The binder covered a largely helical face of a bacterial response regulatory domain-containing protein. Hydrophobic side chains ran along the middle of this surface, with acidic residues at both ends and a proline-containing loop on one side.

Target sequence: MSHSEKKLRVLVVEDEALVAMFVEDMLMDIGHEVGAVVSRMQEALDAARTGTFDLAIIDVNLDGKPSYPVAELLKERGIPFVFATGYGASGLDSKFAGTPVLAKPFAMVDLQKLLRQIIRR

Starting minibinder, 71 residues: SMPMLIEQLKDPKMREKLMKTLKAPLDVMGKEVSDNKKDGSKEALAAAKATEQRMARGKKNFTLALRKALQ

Folding the sequences together gives this model.
Amino acid sequence: MSHSEKKLRVLVVEDEALVAMFVEDMLMDIGHEVGAVVSRMQEALDAARTGTFDLAIIDVNLDGKPSYPVAELLKERGIPFVFATGYGASGLDSKFAGTPVLAKPFAMVDLQKLLRQIIRR
Amino acid sequence: SMPMLIEQLKDPKMREKLMKTLKAPLDVMGKEVSDNKKDGSKEALAAAKATEQRMARGKKNFTLALRKALQ
């Protein structure tokens, strides 16, 4: 059991800047580092391919398209991630059926709880 | 990020969308404040105050970004 585990370095993939800023604020208040914020599909792919992150929060829809290619890269690299979804968003592709989801808008307590579930310590 | 918010607010379609979506996060934070004040513990009251500060910062940043975008 380790209480010395500190900041997580988090990738945020979100195309609405206001939502991204609220997520950044919540992550910092929880005590984590925002490693990158990206809003476009190619930027997200580049970050997922080569960036250094402990986990990612990714919008299901990015630029009008499903963000599944980003999720696939994160999965290949063993980087844990959650999907953020808007109200009315329908189910995920069955490939990702067990992936944790956050319904937007979400409270800081919901974010913190979900991150704890994903990270074993 | 503030630069990204300013850029999005320059686009009239995105500006309208962001103005509509501002309310929902503020409502969630307001509920967090209310729940924490009802709890009343020292930890909950500190969390409520932090959340109120986050709400105020978000409103201020949005207003500033909007002014910058419309210059």
């Amino acid at each position: 059991m380790s209480h010395s585990e500190k900041k997580l370095r988090v990738l945020v993939v979100e195309d609405e800047a206001l939502v991204a800023m609220f997520v950044e604020d919540m992550l910092m208040d929880i005590g984590h580092e925002v490693g990158a914020v990206v809003s476009r599909m190619q930027e997200a792919l580049d970050a997922a391919r080569t960036g250094t992150f402990d986990l990612a929060i990714i919008d299901v829809n990015l630029d009008g398209k499903p963000s599944y290619p980003v999720a696939e890269l994160l999965k290949e690299r063993g980087i844990p991630f959650v999907f953020a979804t808007g109200y009315g968003a329908s189910g995920l592709d069955s490939k990702f059926a067990g992936t944790p989801v956050l319904a937007k808008p979400f409270a800081m307590v919901d974010l913190q709880k979900l991150l704890r579930q994903i990270i074993r310590r | 990020s503030m630069p990204m918010l300013i850029e999005q607010l320059k686009d009239p379609k995105m500006r309208e969308k962001l103005m509509k979506t501002l309310k929902a996060p503020l409502d969630v934070m307001g509920k967090e404040v209310s729940d924490n004040k009802k709890d009343g513990s020292k930890e909950a009251l500190a969390a409520a105050k932090a959340t109120e500060q986050r709400m105020a910062r978000g409103k201020k940043n949005f207003t500033l970004a909007l002014r910058k975008a419309l210059q």

The complexes described here were modeled, and every binding outcome is a prediction drawn from them, not a measurement.

In the starting design, the binder's first helix lay over target Ala17, Leu18 and Met21. Its second ran from target Glu16 past Phe22 to Pro105, Ala107 and Met108, and its third presented arginines to target Asp25 and Asp29. Each variant was made from, and compared with, the best design so far, which I call the working design.

## Variant 1: M4R and Q8A

Our model estimated that M4R with Q8A diminished binding. In the binder's first helix, Met4 had rested against target Ala17, and Gln8 had hydrogen-bonded to the target backbone at Asp15 and Ala17. An alanine side chain cannot make those bonds, but the variant had no reliable placement, so neither edit could be singled out.

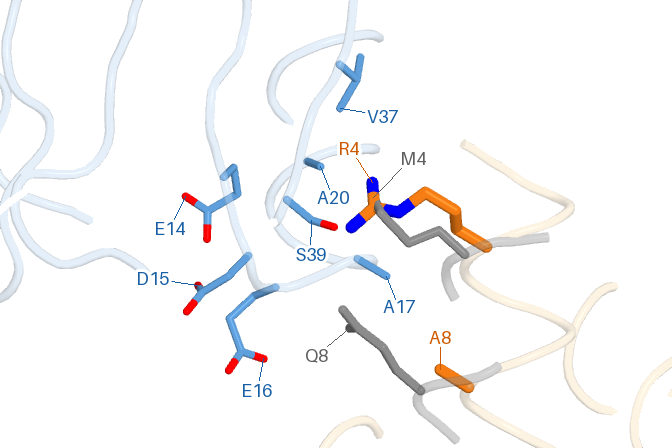
M4R and Q8A near target Asp15, Ala17 and Ser39, with old side chains in gray, new ones in orange and target residues in blue. The close-ups each come from a single predicted structure, whose polar contacts are dashed; the discussion ignores those that don't recur across predictions.

## Variant 2: L5W and V28K

According to the prediction, the variant with L5W and V28K bound far worse than the working design. Binder Leu5 had nestled among target Ala17, Leu18 and Met21, while binder Val28, in the second helix, had met target Pro105 and Ala107. No dependable complex emerged. Extra bulk at one nonpolar site or a charge at the other could have been responsible.

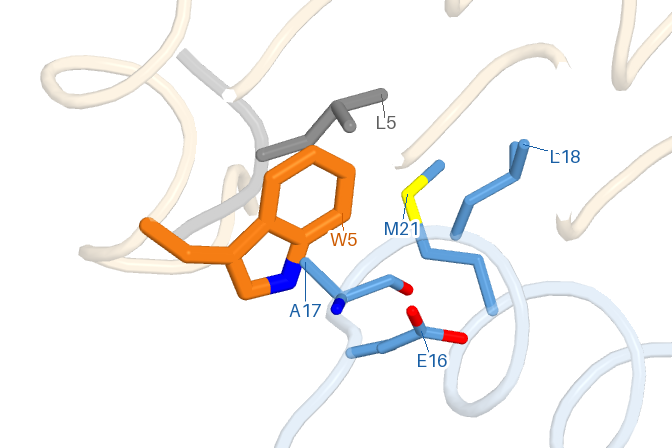
L5W overlaid on the earlier design's pose, beside target Ala17, Leu18 and Met21.

## Variant 3: L18E and R54E

For the binder carrying L18E and R54E, predicted association was strongly disfavored, and its position on the target became uncertain. Binder Leu18 had only grazed the target's Leu18. Arg54, in the binder's third helix, had lain against target Asp25, Met26 and Met108 and formed a salt bridge with Asp29. A glutamate there would probably be repelled by the aspartates.

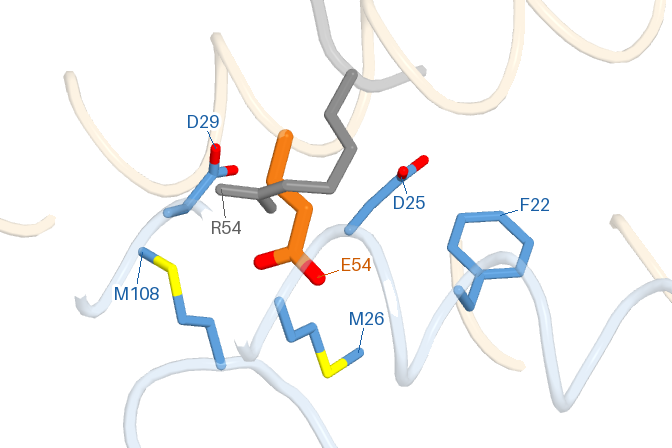
R54E with target Asp25, Met26, Asp29 and Met108.

## Variant 4: E32A

Consider E32A, which sharply worsened predicted binding. Glu32, in the binder's second helix, had leaned on target Ala107 and hydrogen-bonded to the backbone of Met108. The alanine variant could not be placed reliably. Since this edit came alone, it suggests that the glutamate anchored that end of the interface.

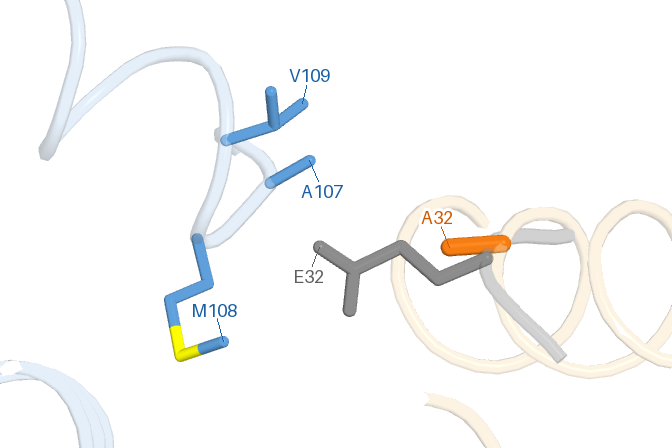
E32A overlaid on the earlier design's pose, with target Ala107, Met108 and Val109.

## Variant 5: M4R and A50K

Our model estimated that M4R with A50K boosted binding. Binder Arg4 kept the contact with target Ala17 and added a hydrogen bond to Ser39 and a salt bridge with Glu43. In the binder's third helix, Lys50 bonded to the backbone of target Asp29, where alanine had made no lasting contact. Either edit could have supplied the gain, and both entered the working design.

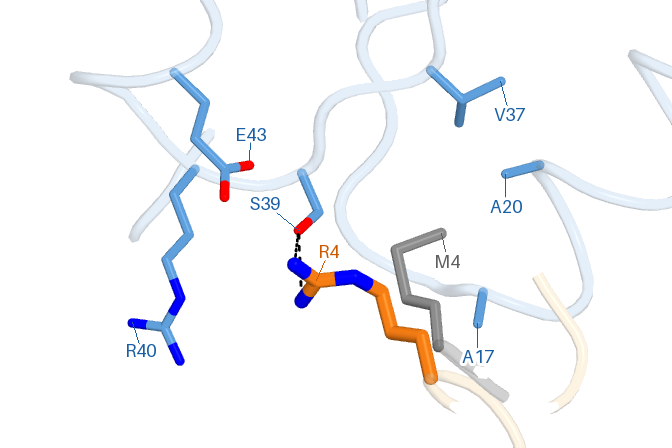
M4R with target Ala17, Ser39 and Glu43.

## Variant 6: Q8N and L18E

The variant with Q8N and L18E was predicted to bind about as well as the working design, and was not kept. The binder's shorter Asn8 lost the backbone bonds to target Asp15 and Ala17, and its Glu18 left target Glu16, which binder Thr21 now contacted. Those bonds were apparently dispensable here. The tolerance of L18E also points toward R54E as the trouble in variant 3.

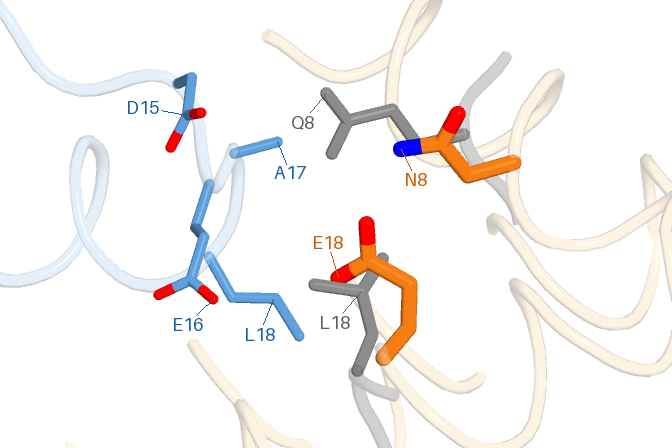
Q8N and L18E beside target Asp15, Glu16, Ala17 and Leu18.

## Variant 7: L26N and R57M

With L26N and R57M, modeled association was heavily disfavored, and no convincing arrangement appeared. Binder Arg57 had paired with target Asp25 and Asp29, which neutral methionine cannot do. Binder Leu26 had no regular partner on the target, though a polar replacement might have disturbed the binder's own fold.

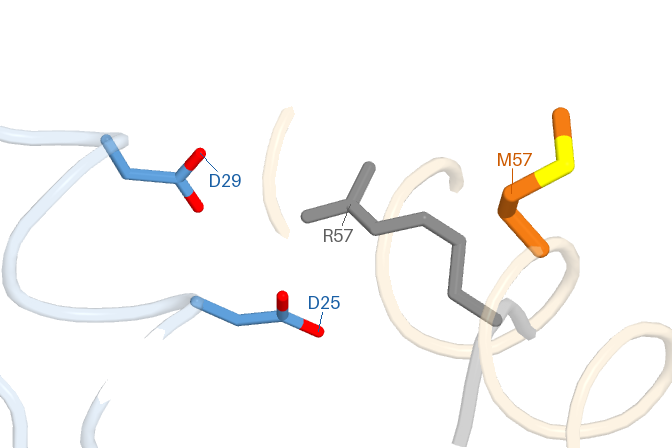
R57M overlaid on the earlier design's pose, near target Asp25 and Asp29.

## Variant 8: S1F and R54Y

Take S1F with R54Y, which left predicted binding much weaker and the binding mode unresolved. The binder's terminal Ser1 had merely brushed the target, whereas its Arg54 had engaged target Asp25, Met26 and Asp29. I suspect the loss of positive charge, although the added phenylalanine may have contributed.

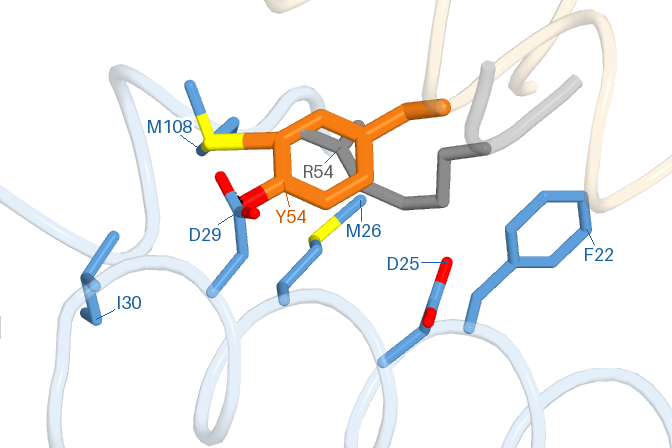
R54Y among target Phe22, Asp25, Met26 and Asp29.

## Variant 9: L18H and K68I

By our model's estimate, L18H with K68I improved binding, and both edits were carried forward. Where binder Leu18 had contacted target Glu16, His18 lay against Glu16, Ala17 and Leu18. A flat, partly polar ring plausibly suits this boundary between acidic and hydrophobic surface. Binder position 68 had no persistent target contact before or after, but an indirect contribution remains possible.

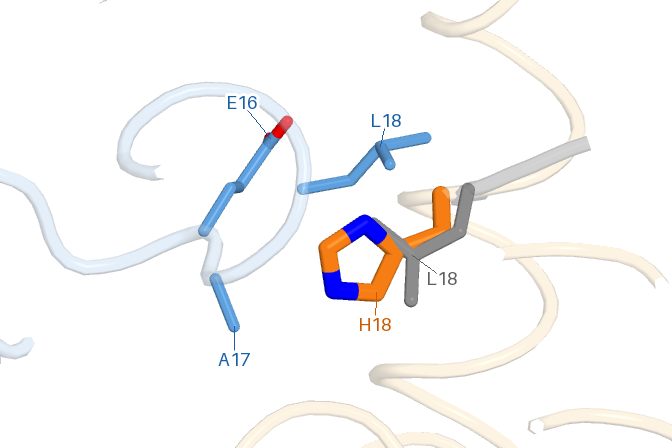
L18H with target Glu16, Ala17 and Leu18.

## Variant 10: K17R and G58L

According to the prediction, the variant with K17R and G58L bound far worse. Binder Arg17 reproduced the lysine's salt bridges with target Asp15 and Glu16. Binder Leu58 pressed on target Leu18, where glycine had skimmed Leu18 and Phe22, and binder Pro25 lost touch with target Pro105. Crowding at position 58 is conceivable, but the contacts hardly explain so large a drop.

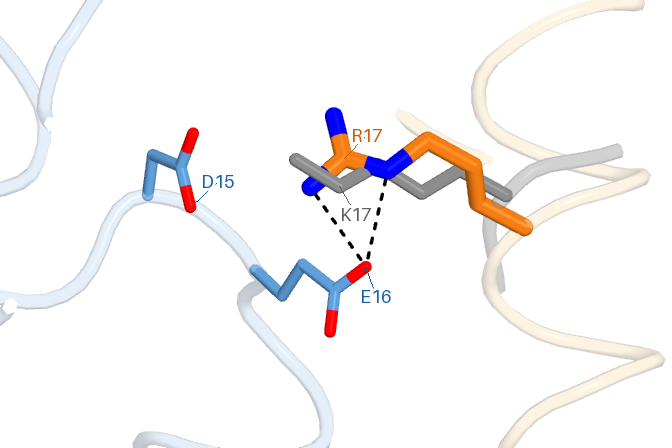
K17R beside target Asp15 and Glu16.

## Variant 11: L5F and E32D

For the binder carrying L5F and E32D, computed association was much less favorable. Binder Phe5 retained target Ala17 and Leu18 but lost Met21, and neighboring Arg4 lost its polar contacts. Binder Asp32 still touched target Ala107 but no longer bonded to the Met108 backbone. Aspartate keeps the charge yet is one carbon shorter, so reach may have mattered.

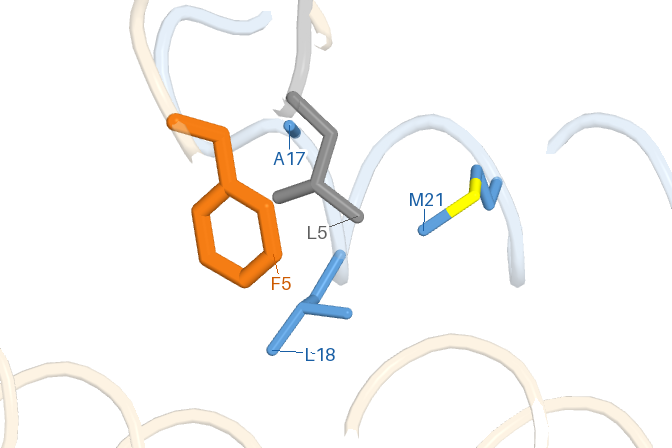
L5F with target Ala17, Leu18 and Met21.

## Variant 12: R4L

Consider R4L, which left predicted binding essentially unchanged. Binder Leu4 kept the contact with target Ala17 while giving up the hydrogen bond to Ser39 and the salt bridge with Glu43. Those polar links therefore seemed to add little, raising the possibility that A50K mattered more in variant 5. The working design retained Arg4.

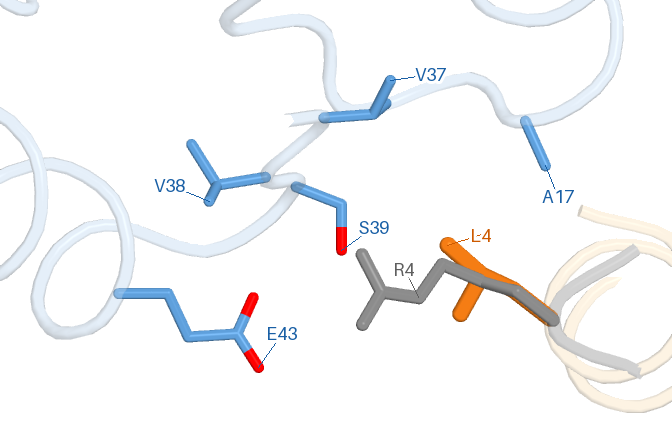
R4L near target Ala17, Ser39 and Glu43.

## Variant 13: R4N and E32I

Our model estimated that R4N with E32I greatly diminished binding. Binder Asn4 only grazed target Ala17, and binder Ile32 scarcely reached target Ala107, with no bond to Met108. Given the tolerance of R4L and the cost of E32A, losing the glutamate was the likelier cause.

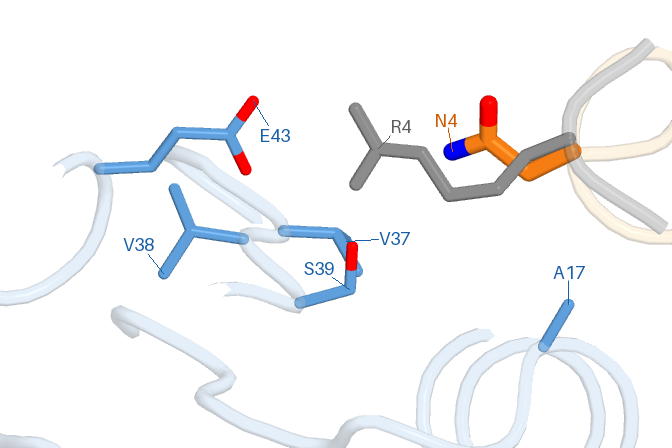
R4N near target Ala17, Ser39 and Glu43.

## Variant 14: E32V and G58D

The variant with E32V and G58D was predicted to bind much more weakly than the working design. Binder Val32 kept none of the glutamate's hold on target Ala107 and Met108. Binder Asp58 put a carboxylate against target Phe22 and close to Asp25. Both the missing anchor and the charge repulsion could have hurt.

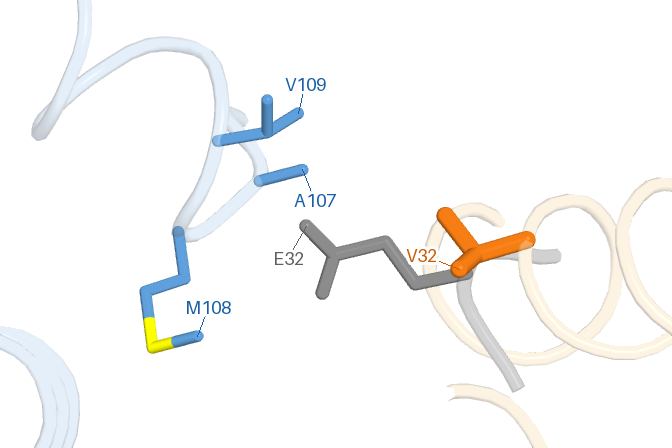
E32V with target Ala107, Met108 and Val109.

## Variant 15: Q8M and E32R

With Q8M and E32R, predicted association was strongly disfavored, and the binder found no trustworthy position. Both original side chains had hydrogen-bonded to the target backbone, binder Gln8 at Asp15 and Ala17 and binder Glu32 at Met108. Methionine is a poor hydrogen-bond partner, and arginine presumably could not replace glutamate as an acceptor.

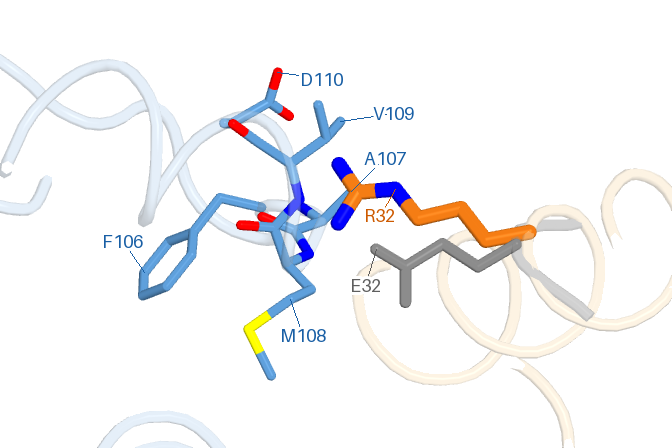
E32R overlaid on the earlier design's pose, beside target Ala107, Met108 and Val109.

## Variant 16: M14F and N61F

Take M14F with N61F, which worsened predicted binding. Each phenylalanine kept its predecessor's contact, binder Phe14 brushing target Asp15 and binder Phe61 resting on target Met21. However, binder Met2 and Leu5 both lost that methionine, and binder His18 lost target Ala17. The added bulk may have displaced these neighbors.

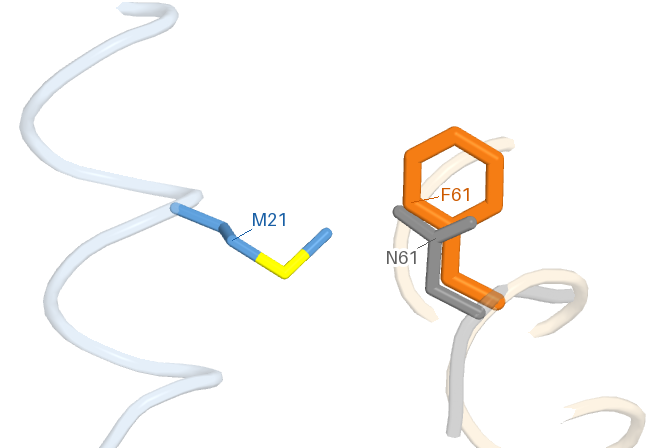
N61F beside target Met21.

## Variant 17: R54K and R57N

By our model's estimate, R54K with R57N reduced binding severely. Binder Lys54 preserved the salt bridge with target Asp29 but lost arginine's contacts with Phe22 and Met26. Binder Asn57 gave up the pairing with target Asp25. A new salt bridge from binder Lys50 to target Asp29 did not compensate, suggesting that charge near Asp29 was not enough.

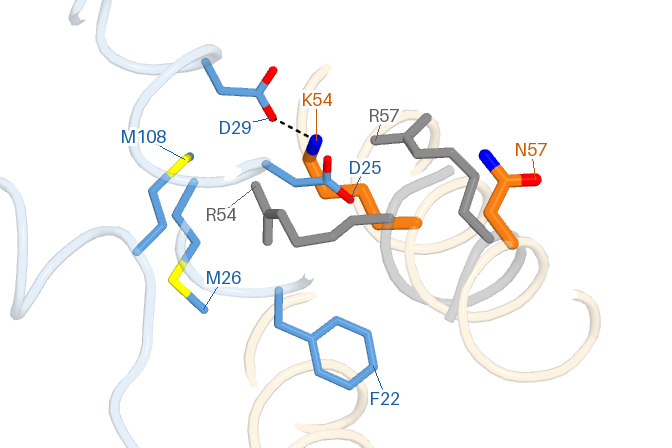
R54K and R57N with target Phe22, Asp25, Met26 and Asp29.

## Variant 18: P25W

According to the prediction, the P25W variant bound far better, and it became the working design. Pro25, in the binder's second helix, had touched target Phe22 and Pro105. Tryptophan kept both and extended to target Val19, Met26, Lys104 and Phe106. Its broad ring probably filled the hydrophobic space between the target's helix and loop, and removing proline may also have steadied the binder's helix. The gain came despite lost salt bridges to target Asp15 and Glu43.

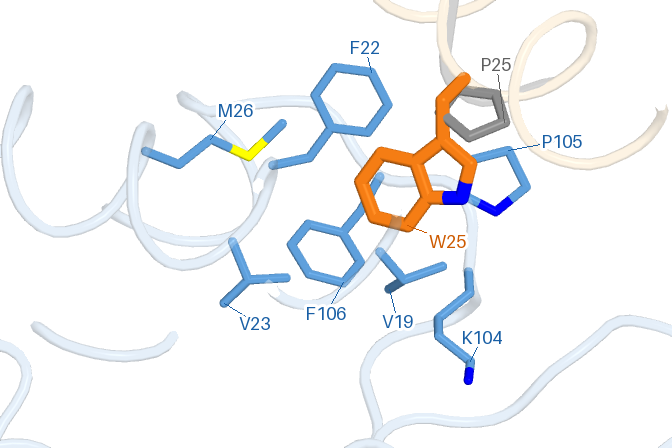
P25W among target Val19, Phe22, Met26, Lys104, Pro105 and Phe106.

## Variant 19: M2Y and H18R

For the binder carrying M2Y and H18R, modeled association was far less favorable. Binder Tyr2 contacted target Met21, as methionine had. Binder Arg18 gained a salt bridge with target Glu16 but surrendered Ala17 and Leu18, and binder Lys50 let go of target Asp29. The ion pair may have been a poor exchange for close packing, though the tyrosine cannot be cleared.

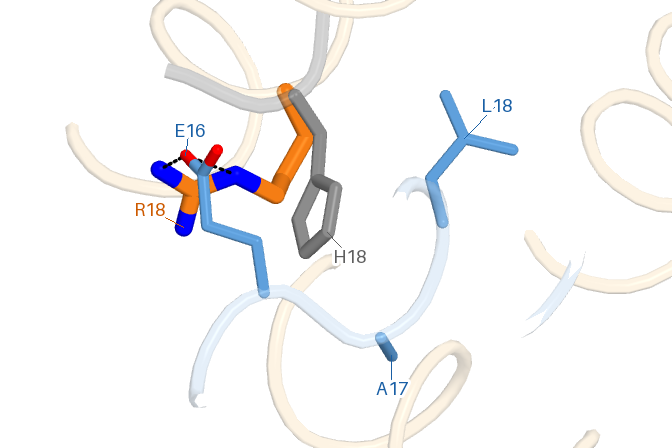
H18R with target Glu16, Ala17 and Leu18.

## The final design and what the target wants

The best design overall was variant 18, which carried M4R, L18H, P25W, A50K and K68I and was predicted to bind far better than the start.

Final sequence: SMPRLIEQLKDPKMREKHMKTLKAWLDVMGKEVSDNKKDGSKEALAAAKKTEQRMARGKKNFTLALRIALQ

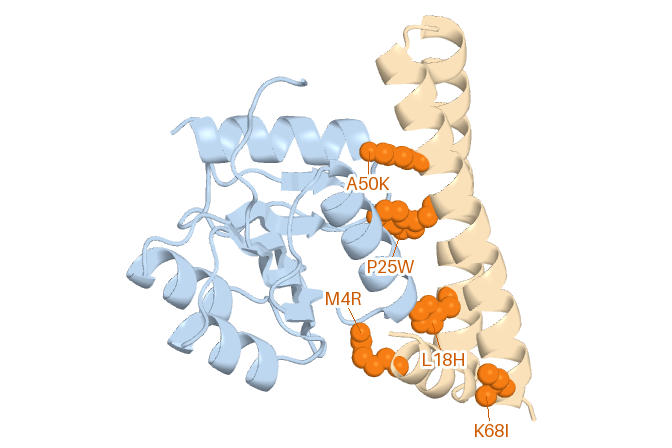
The whole final complex, with the target in pale blue, the binder in pale orange and side chains that differ from the start as orange spheres.

The predictions favored, most clearly, tryptophan at binder position 25, spanning the hydrophobic surface from target Phe22 to Phe106, and glutamate at binder position 32, reaching the target backbone at Met108 and Val109. Both were supported by single edits. Paired edits further suggested keeping arginines at binder positions 54 and 57, opposite target Asp25 and Asp29, with Arg54 also covering nonpolar surface.

Around these anchors, the favored binder had modest aliphatic side chains at positions 5 and 28, histidine at 18 against target Glu16 through Leu18, and lysine at 50 near target Asp29. Binder position 4 accepted arginine or leucine, and extra salt bridges at the rim were an unreliable guide to predicted affinity.

The predictions argued against shortening Glu32, making it hydrophobic or reversing its charge, and against replacing the third helix's interface arginines. Less certainly, because those edits came in pairs, they also disfavored aromatic bulk at binder positions 5 and 61 and larger side chains in place of binder Gly58.